Substitutions in a minibinder against a putative restriction endonuclease domain

The target is a putative restriction endonuclease domain-containing protein, possibly just one domain of it: MLENIATSSGVSPLPSVESEDETAMPSLNHSYICLQILKQLISNETIEPLPELTLDIANGLTPGISIFPKAKIQSNPFRDILRFQERPILAIEVVSSSQIIQEMLQKATQLVNEGVKVVWTVEPYSRTVFVTTQNGETLFHEELIENEGIQVDFSKFFPKKIN

The starting design is an 82-residue minibinder: MKLKITKEEREAAKKVFKRAKKEKESVDEVLANVAPLIEKYPNSKFLQVLYDLLEYQRKIIAAGRLESIDLDLFERIVEKNQ

Predicted structure:
């Protein structure tokens, strides 16, 4: 499963050939940061942050975290929904160490075009967050970010860079 | 708050990326041209973050996941951040 990290492929032609897609697997840093984000979000009683929810967009875009008003979400084990039709207020993506930020930002634009109000794309190496809206993207670094009444303090959990 | 960039820092960074695009510079050449800007503006958190983003792309290029630096991305970052 840990194969195919180094190839000579380019950005646009990174094809979905056989085993090359395995490099998009979540890393430790990806999983850790997703957890830290969720821990801050669950104290907000007005929202429901849902990890790894498939949205009815394209072939099933699945943000790392999709955030909805709490009233919009009710789990029913007897009536499951495979491709959720509501758009989250905010989608959060954490870039894995082997993923290409440009592709993640393209997905962020696609999500906004499909009705998501804002997307946060978190890049752990530079400890930055790209905020994508209809007006483009803006960069933040290691600070509190608030959009649509939803807050996460990114100053608290990024690993420090060590020389 | 958004990362702040001064007009002087923005214009200097824009020149680096416009040159890189025109000359088709490698990520290593771009990093070499950004490093003096960090020395010139040592209190610029924006330029330090910009350098770290470029280092990340260097790692992905070295791993064979990206063929070349995405200069359009960096031009957008420099142009739109205040």
């Amino acid at each position: 499963m840990l194969e195919n990290i180094a190839t000579s492929s380019g950005v646009s032609p990174l094809p979905s050939v056989e085993s090359e897609d395995e490099t998009a697997m979540p890393s430790l840093n990806h999983s850790y940061i997703c957890l830290q984000i969720l821990k801050q979000l669950i104290s907000n009683e007005t929202i429901e942050p849902l990890p790894e929810l498939t949205l009815d967009i394209a072939n099933g875009l699945t943000p790392g975290i999709s955030i909805f008003p709490k009233a919009k979400i009710q789990s029913n084990p007897f009536r499951d929904i495979l491709r959720f039709q509501e758009r989250p207020i905010l989608a959060i993506e954490v870039v894995s160490s082997s993923q290409i930020i440009q592709e993640m930002l393209q997905k962020a634009t696609q999500l906004v075009n499909e009705g998501v109000k804002v997307v946060w794309t978190v890049e752990p190496y530079s400890r930055t967050v790209f905020v994508t809206t209809q007006n483009g993207e803006t960069l933040f670094h290691e600070e509190l970010i608030e959009n649509e009444g939803i807050q996460v303090d990114f100053s608290k959990f990024f690993p420090k860079k060590i020389n | 708050m958004k990362l702040k960039i001064t007009k002087e820092e923005r214009e200097a960074a824009k020149k680096v990326f416009k040159r890189a695009k025109k000359e088709k510079e490698s990520v290593d050449e771009v990093l070499a041209n950004v490093a003096p800007l960090i020395e010139k503006y040592p209190n610029s958190k924006f330029l330090q973050v910009l350098y770290d983003l470029l280092e990340y792309q260097r790692k992905i290029i070295a791993a064979g996941r990206l063929e070349s630096i995405d200069l359009d991305l960096f031009e957008r970052i420099v142009e739109k951040n205040q």

The site on the target combines strand residues (Glu123, Thr128, Phe130 and Glu137 to His141), loop residues (Val95 to Ile100, Tyr125, Ser126 and Glu143) and a helix bearing Ile101, Gln102 and Leu105. The binder meets it with its N-terminal loop, helices 3 and 4, and the loops flanking helix 4. Each design is compared with the parent, the best design up to that point. All structures and outcomes here come from computer models, and none has been checked in the laboratory.

Design 1. L73S ranks far worse than the parent. Leu73, in the binder's helix 4, packs against the target's Gln102, whereas with serine the model finds no reliable binding pose. Serine is small, polar and less inclined to form a helix, so it may weaken both this contact and the helix that presents it.

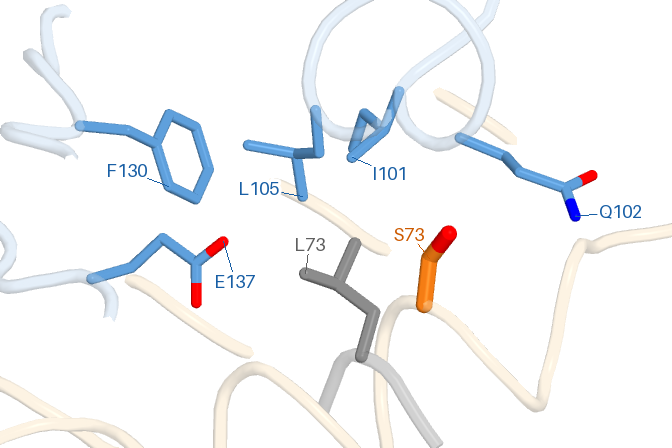
Close-up of L73S with target Ile101, Gln102 and Leu105, showing the old side chain in gray, the new one in orange and the target's residues in blue. Only one of the repeated predictions is pictured each time, with dashes for its possible hydrogen bonds; the discussion ignores those that don't recur across predictions.

Design 2. With Y56H, predicted affinity is essentially unchanged. In helix 3, Tyr56 packs against target Val95, Glu123 and Tyr125 and hydrogen-bonds to the backbone of Ser96 and Gln99. Histidine keeps the Tyr125 contact but bonds to Glu123 and the Ser97 backbone, while the binder's Gln57 picks up target Ile101. One polar arrangement seems to replace another of similar value, and Tyr56 stays.

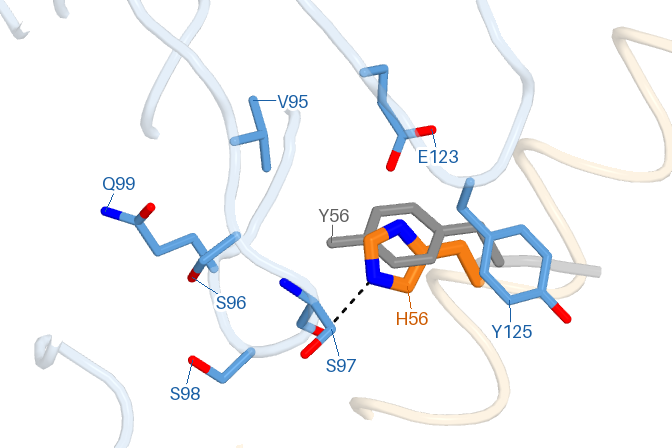
Y56H shown with target Val95 to Gln99, Glu123 and Tyr125.

Design 3. K2P ranks better and becomes the parent. Lys2, in the binder's N-terminal loop, lies against target Thr138 and Phe140; proline here touches only Phe140. Added contact therefore does not explain the gain. Proline restricts the backbone and may steady the neighboring Leu3, which pairs with the target strand at Leu139.

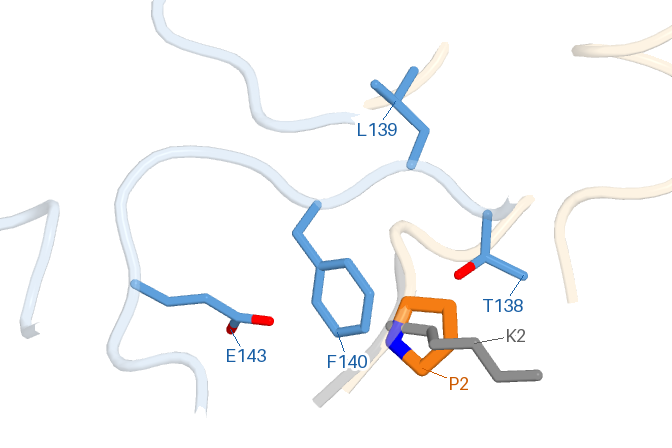
K2P shown with target Thr138, Leu139 and Phe140.

Design 4. Predicted affinity falls steeply with L53R. Leu53 sits in helix 3 against target Ser126 and Phe130, and the arginine version cannot be placed on the target with confidence. A long, charged side chain is probably hard to accommodate where leucine covers an aromatic ring. The substitution is dropped.

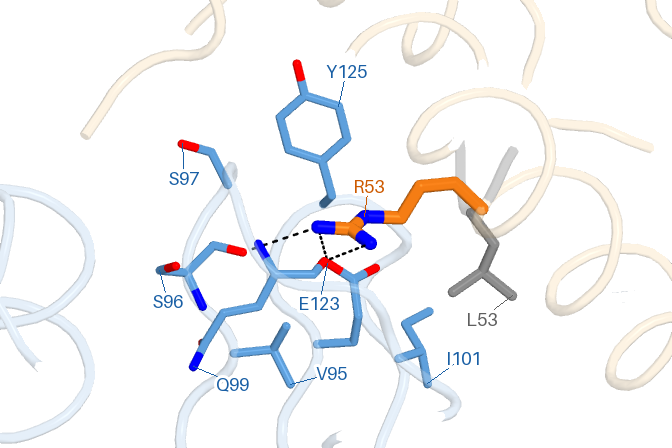
L53R shown with target Val95, Ile101, Glu123 and Tyr125.

Design 5. I60L ranks about level with the parent. Ile60, further along helix 3, packs on target Ile100, while leucine only grazes Ser97 and Gln99. This parent appears able to spare the hydrophobic contact, but nothing is gained and isoleucine remains.

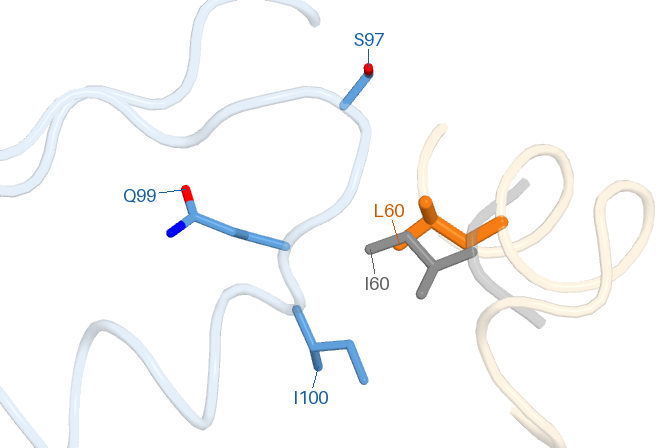
I60L shown with target Ser97, Gln99 and Ile100.

Design 6. M1L/V49H ranks far worse and is discarded. In the parent, the backbone of Met1 hydrogen-bonds to target Glu143, and Val49 in helix 3 rests on target His141. The double variant yields no dependable pose. Histidine could crowd a space suited to valine, but the effects of the two substitutions cannot be separated.

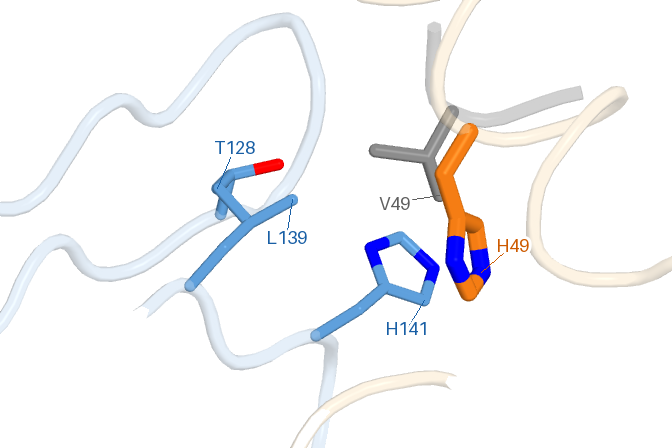
V49H shown with target Thr128, Leu139 and His141.

Design 7. Y56R raises predicted affinity and is carried forward. Like tyrosine, arginine hydrogen-bonds to the backbone of target Ser96 and Gln99 and packs on Ile101, Glu123 and Tyr125. It trades a Val95 contact for Ser97 and adds a salt bridge to Glu123. Elsewhere, binder Val49 gains target Thr128 and binder Arg65 leaves Ser98. The likely advantage is that arginine pairs with the acid while still reaching the loop.

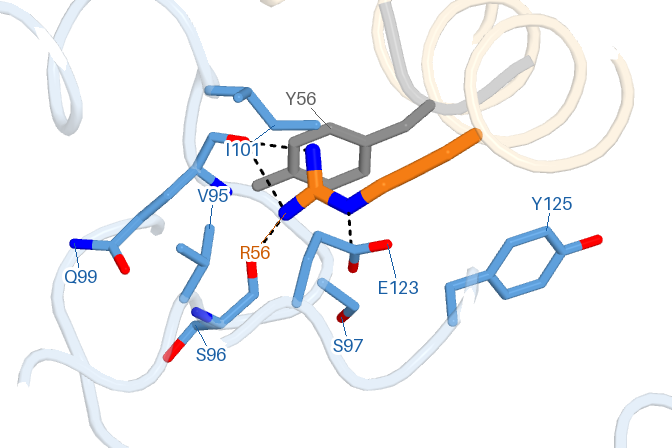
Y56R shown with target Ser96, Gln99, Ile101, Glu123 and Tyr125.

Design 8. I60L, now made alongside Arg56, ranks far worse. Ile60 again packs on target Ile100 in the parent, but this time leucine leaves the pose uncertain, so Ile60 is kept. The contacts do not explain the difference from design 5. Positions 56 and 60 lie a helical turn apart and may depend on each other, a reminder that a substitution tolerated in one parent needs retesting in the next.

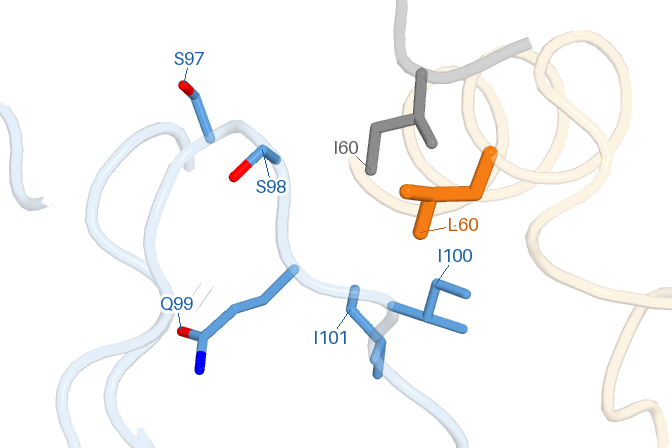
I60L shown with target Ser97 to Ile101.

Design 9. M1I brings a large fall in predicted affinity, and no trustworthy pose emerges. The parent's Met1 bonds to target Glu143 through its backbone, which isoleucine could also do in principle, so that contact offers little explanation. Branching close to the backbone may disfavor the shape the terminus needs.

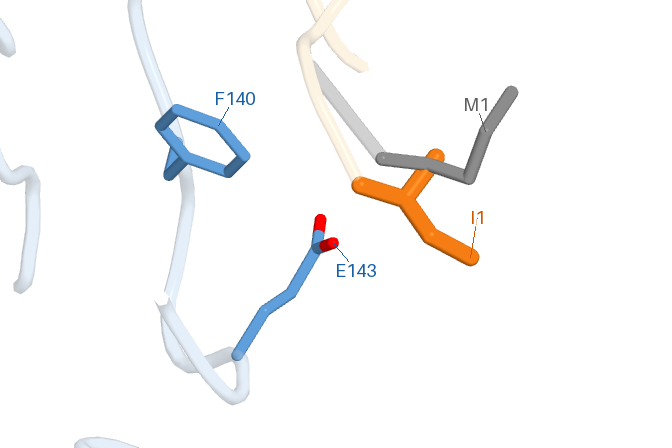
M1I shown with target Phe140 and Glu143.

Design 10. L3K ranks worse than the parent. Leu3 makes a backbone-to-backbone hydrogen bond with target Leu139 and packs on Leu139 and His141. Lysine holds no consistent contact, and binder Pro2 also loses target Phe140. The hydrophobic side chain apparently anchors this whole stretch, including its backbone pairing, and it is retained.

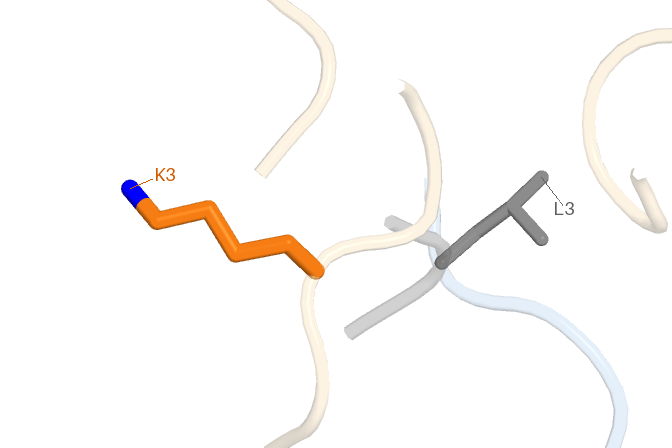
L3K shown with the parent binder superimposed on the new pose.

Design 11. Predicted affinity falls with R56E/K59I, so the parent stands. Glu56 still touches target Tyr125, but it gives up the bonds to the Ser96 and Gln99 backbone and puts a negative charge beside Glu123. Ile59 packs on Tyr125 where lysine hydrogen-bonded to it. In helix 4, Leu73 and Arg76 lose target Ile101 and Gln102, although binder Arg65 gains Ser97 and Ser98. Charge repulsion is a plausible cause, but neither substitution is tested alone.

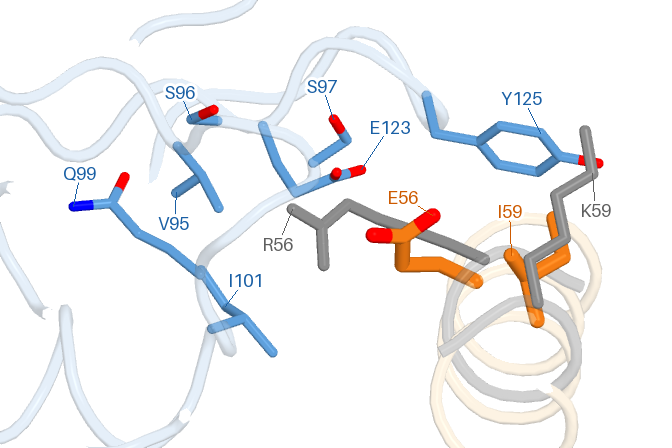
R56E/K59I shown with target Ser96, Gln99, Glu123 and Tyr125.

Design 12. V49L ranks far worse, with no convincing placement on the target. The parent's Val49 fits against target Thr128 and His141. Leucine is also hydrophobic but extends further, which suggests that space is tight here. The histidine of design 6 is larger than valine too and fits that reading. Valine stays.

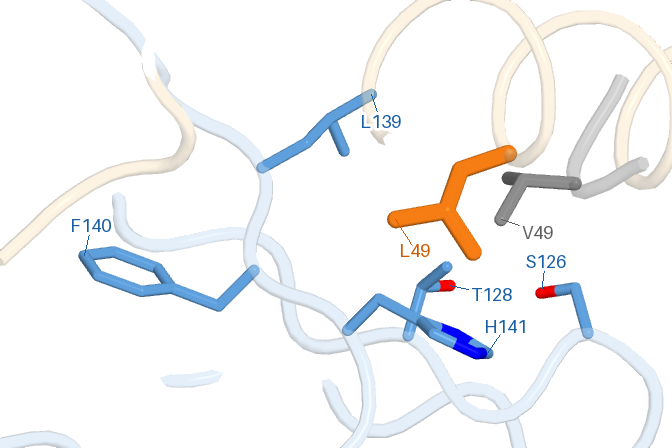
V49L shown with target Thr128, Leu139 and His141.

Design 13. M1G/K45E improves predicted affinity, and both substitutions enter the parent. Glycine preserves the backbone hydrogen bond from position 1 to target Glu143. In helix 3, Lys45 only brushes target His141, whereas glutamate packs against it and forms a hydrogen bond. A carboxylate is a good partner for histidine, and glycine may let the terminus settle more easily, but the gain belongs to the pair.

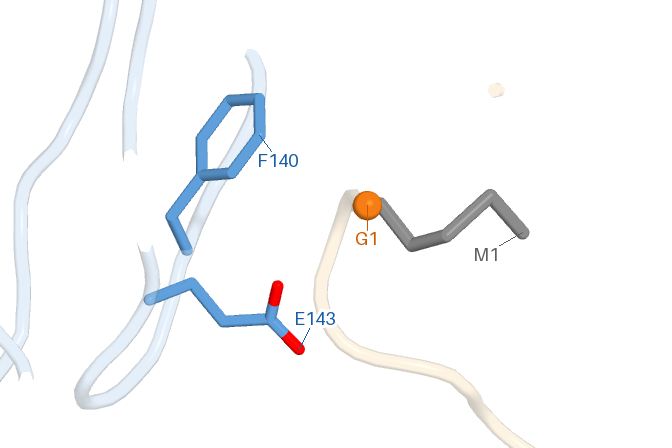
M1G shown with target Phe140 and Glu143.

Design 14. R56N ranks worse, and arginine is kept. Asparagine hydrogen-bonds to target Glu123 and touches Tyr125, but lacks the salt bridge, the Ile101 contact and the bonds to the Ser96 and Gln99 backbone. Binder Ile60 and Leu73 also lose target Ile100 and Ile101, while binder Arg65 shifts from Thr23 to Ser98. Short and neutral, asparagine seems unable to engage the acid and the loop together, as histidine and tyrosine each do in their own way.

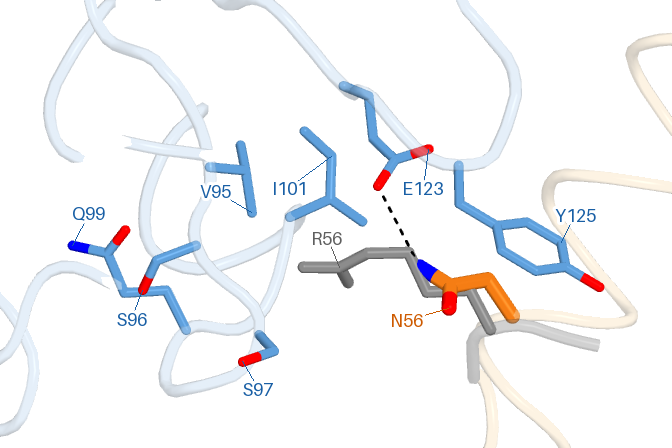
R56N shown with target Ser96, Gln99, Ile101, Glu123 and Tyr125.

Design 15. Predicted affinity rises with K80L, which gives the new parent. Lys80, in the loop after helix 4, forms a salt bridge with target Glu137. Leucine gives that up but still packs on Glu137 and now reaches Phe130. Binder Lys59 and Arg65 also gain target Tyr125 and Ser98, while binder Asp70 leaves Gln102. Covering the aromatic ring is probably worth more than the ion pair, especially as binder Arg76 can partner Glu137.

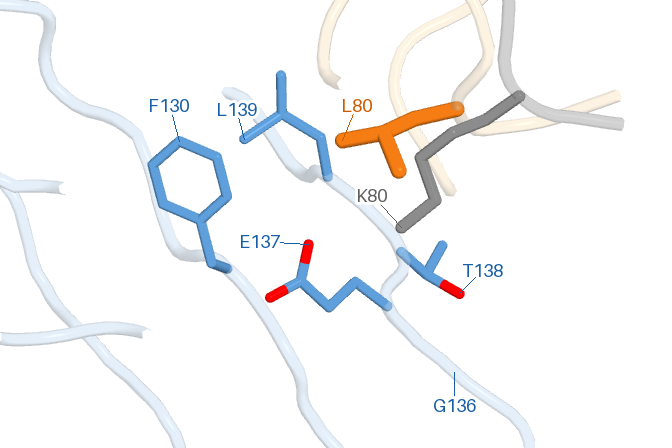
K80L shown with target Phe130 and Glu137.

Design 16. E55D makes no appreciable difference to the ranking. Both glutamate and aspartate at this helix 3 position pack against target Tyr125 and hydrogen-bond to it. The shorter acid appears to do the same job, and the parent keeps Glu55.

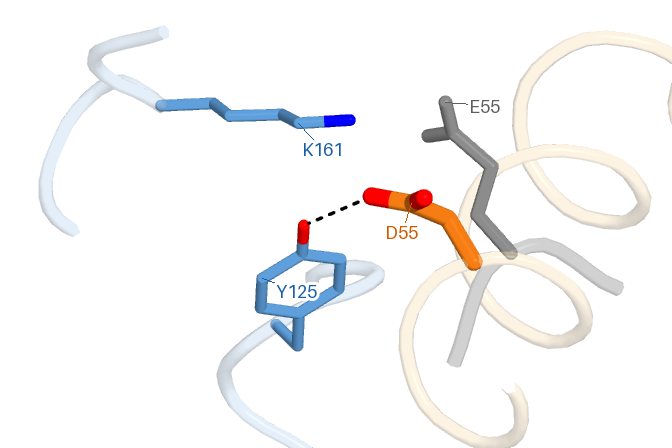
E55D shown with target Tyr125 and Lys161.

The best design overall is design 15, which carries M1G/K2P/K45E/Y56R/K80L, ranks far better than the start and has a confidently predicted interface: GPLKITKEEREAAKKVFKRAKKEKESVDEVLANVAPLIEKYPNSEFLQVLYDLLERQRKIIAAGRLESIDLDLFERIVELNQ

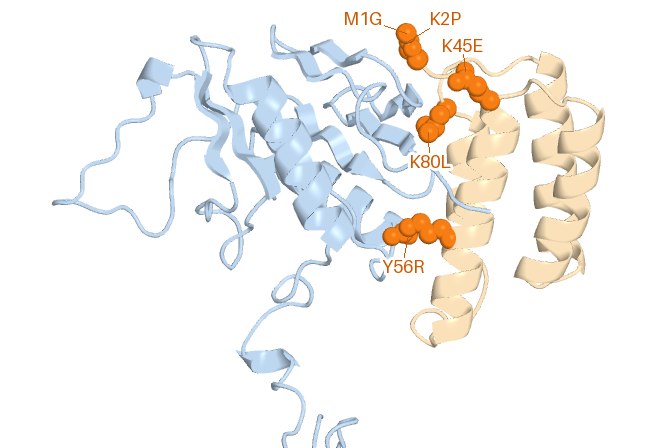
The whole final complex, with the target in pale blue, the binder in pale orange and the side chains that differ from the start as orange spheres.

For this target, the predictions favor a binder whose helix 3 carries a long, positive side chain at position 56. Arginine there pairs with target Glu123 and bonds to the backbone of Ser96 and Gln99. Tyrosine and histidine are workable, while asparagine ranks worse, as does glutamate in the one combination tried. Nearby, an acid of either length at binder position 55 joins Lys59 in engaging target Tyr125.

Around this polar center, the models prefer closely fitted hydrophobic residues on the binder: Leu3 on target Leu139, a small Val49 against Thr128 and His141, Leu53 by Ser126, Ile60 on Ile100, Leu73 by Ile101, and Leu80 joining Ile77 on Phe130. Proline is favored at position 2, and Gly1 with Glu45 is favored as a pair, with the glutamate bonding to target His141.

The predictions argue against positive charge at binder positions 3 and 53, larger side chains at 49, serine at 73 and isoleucine at 1. With Arg56 in place, they also argue against leucine at 60, so even among similar hydrophobic residues, shape matters on this surface.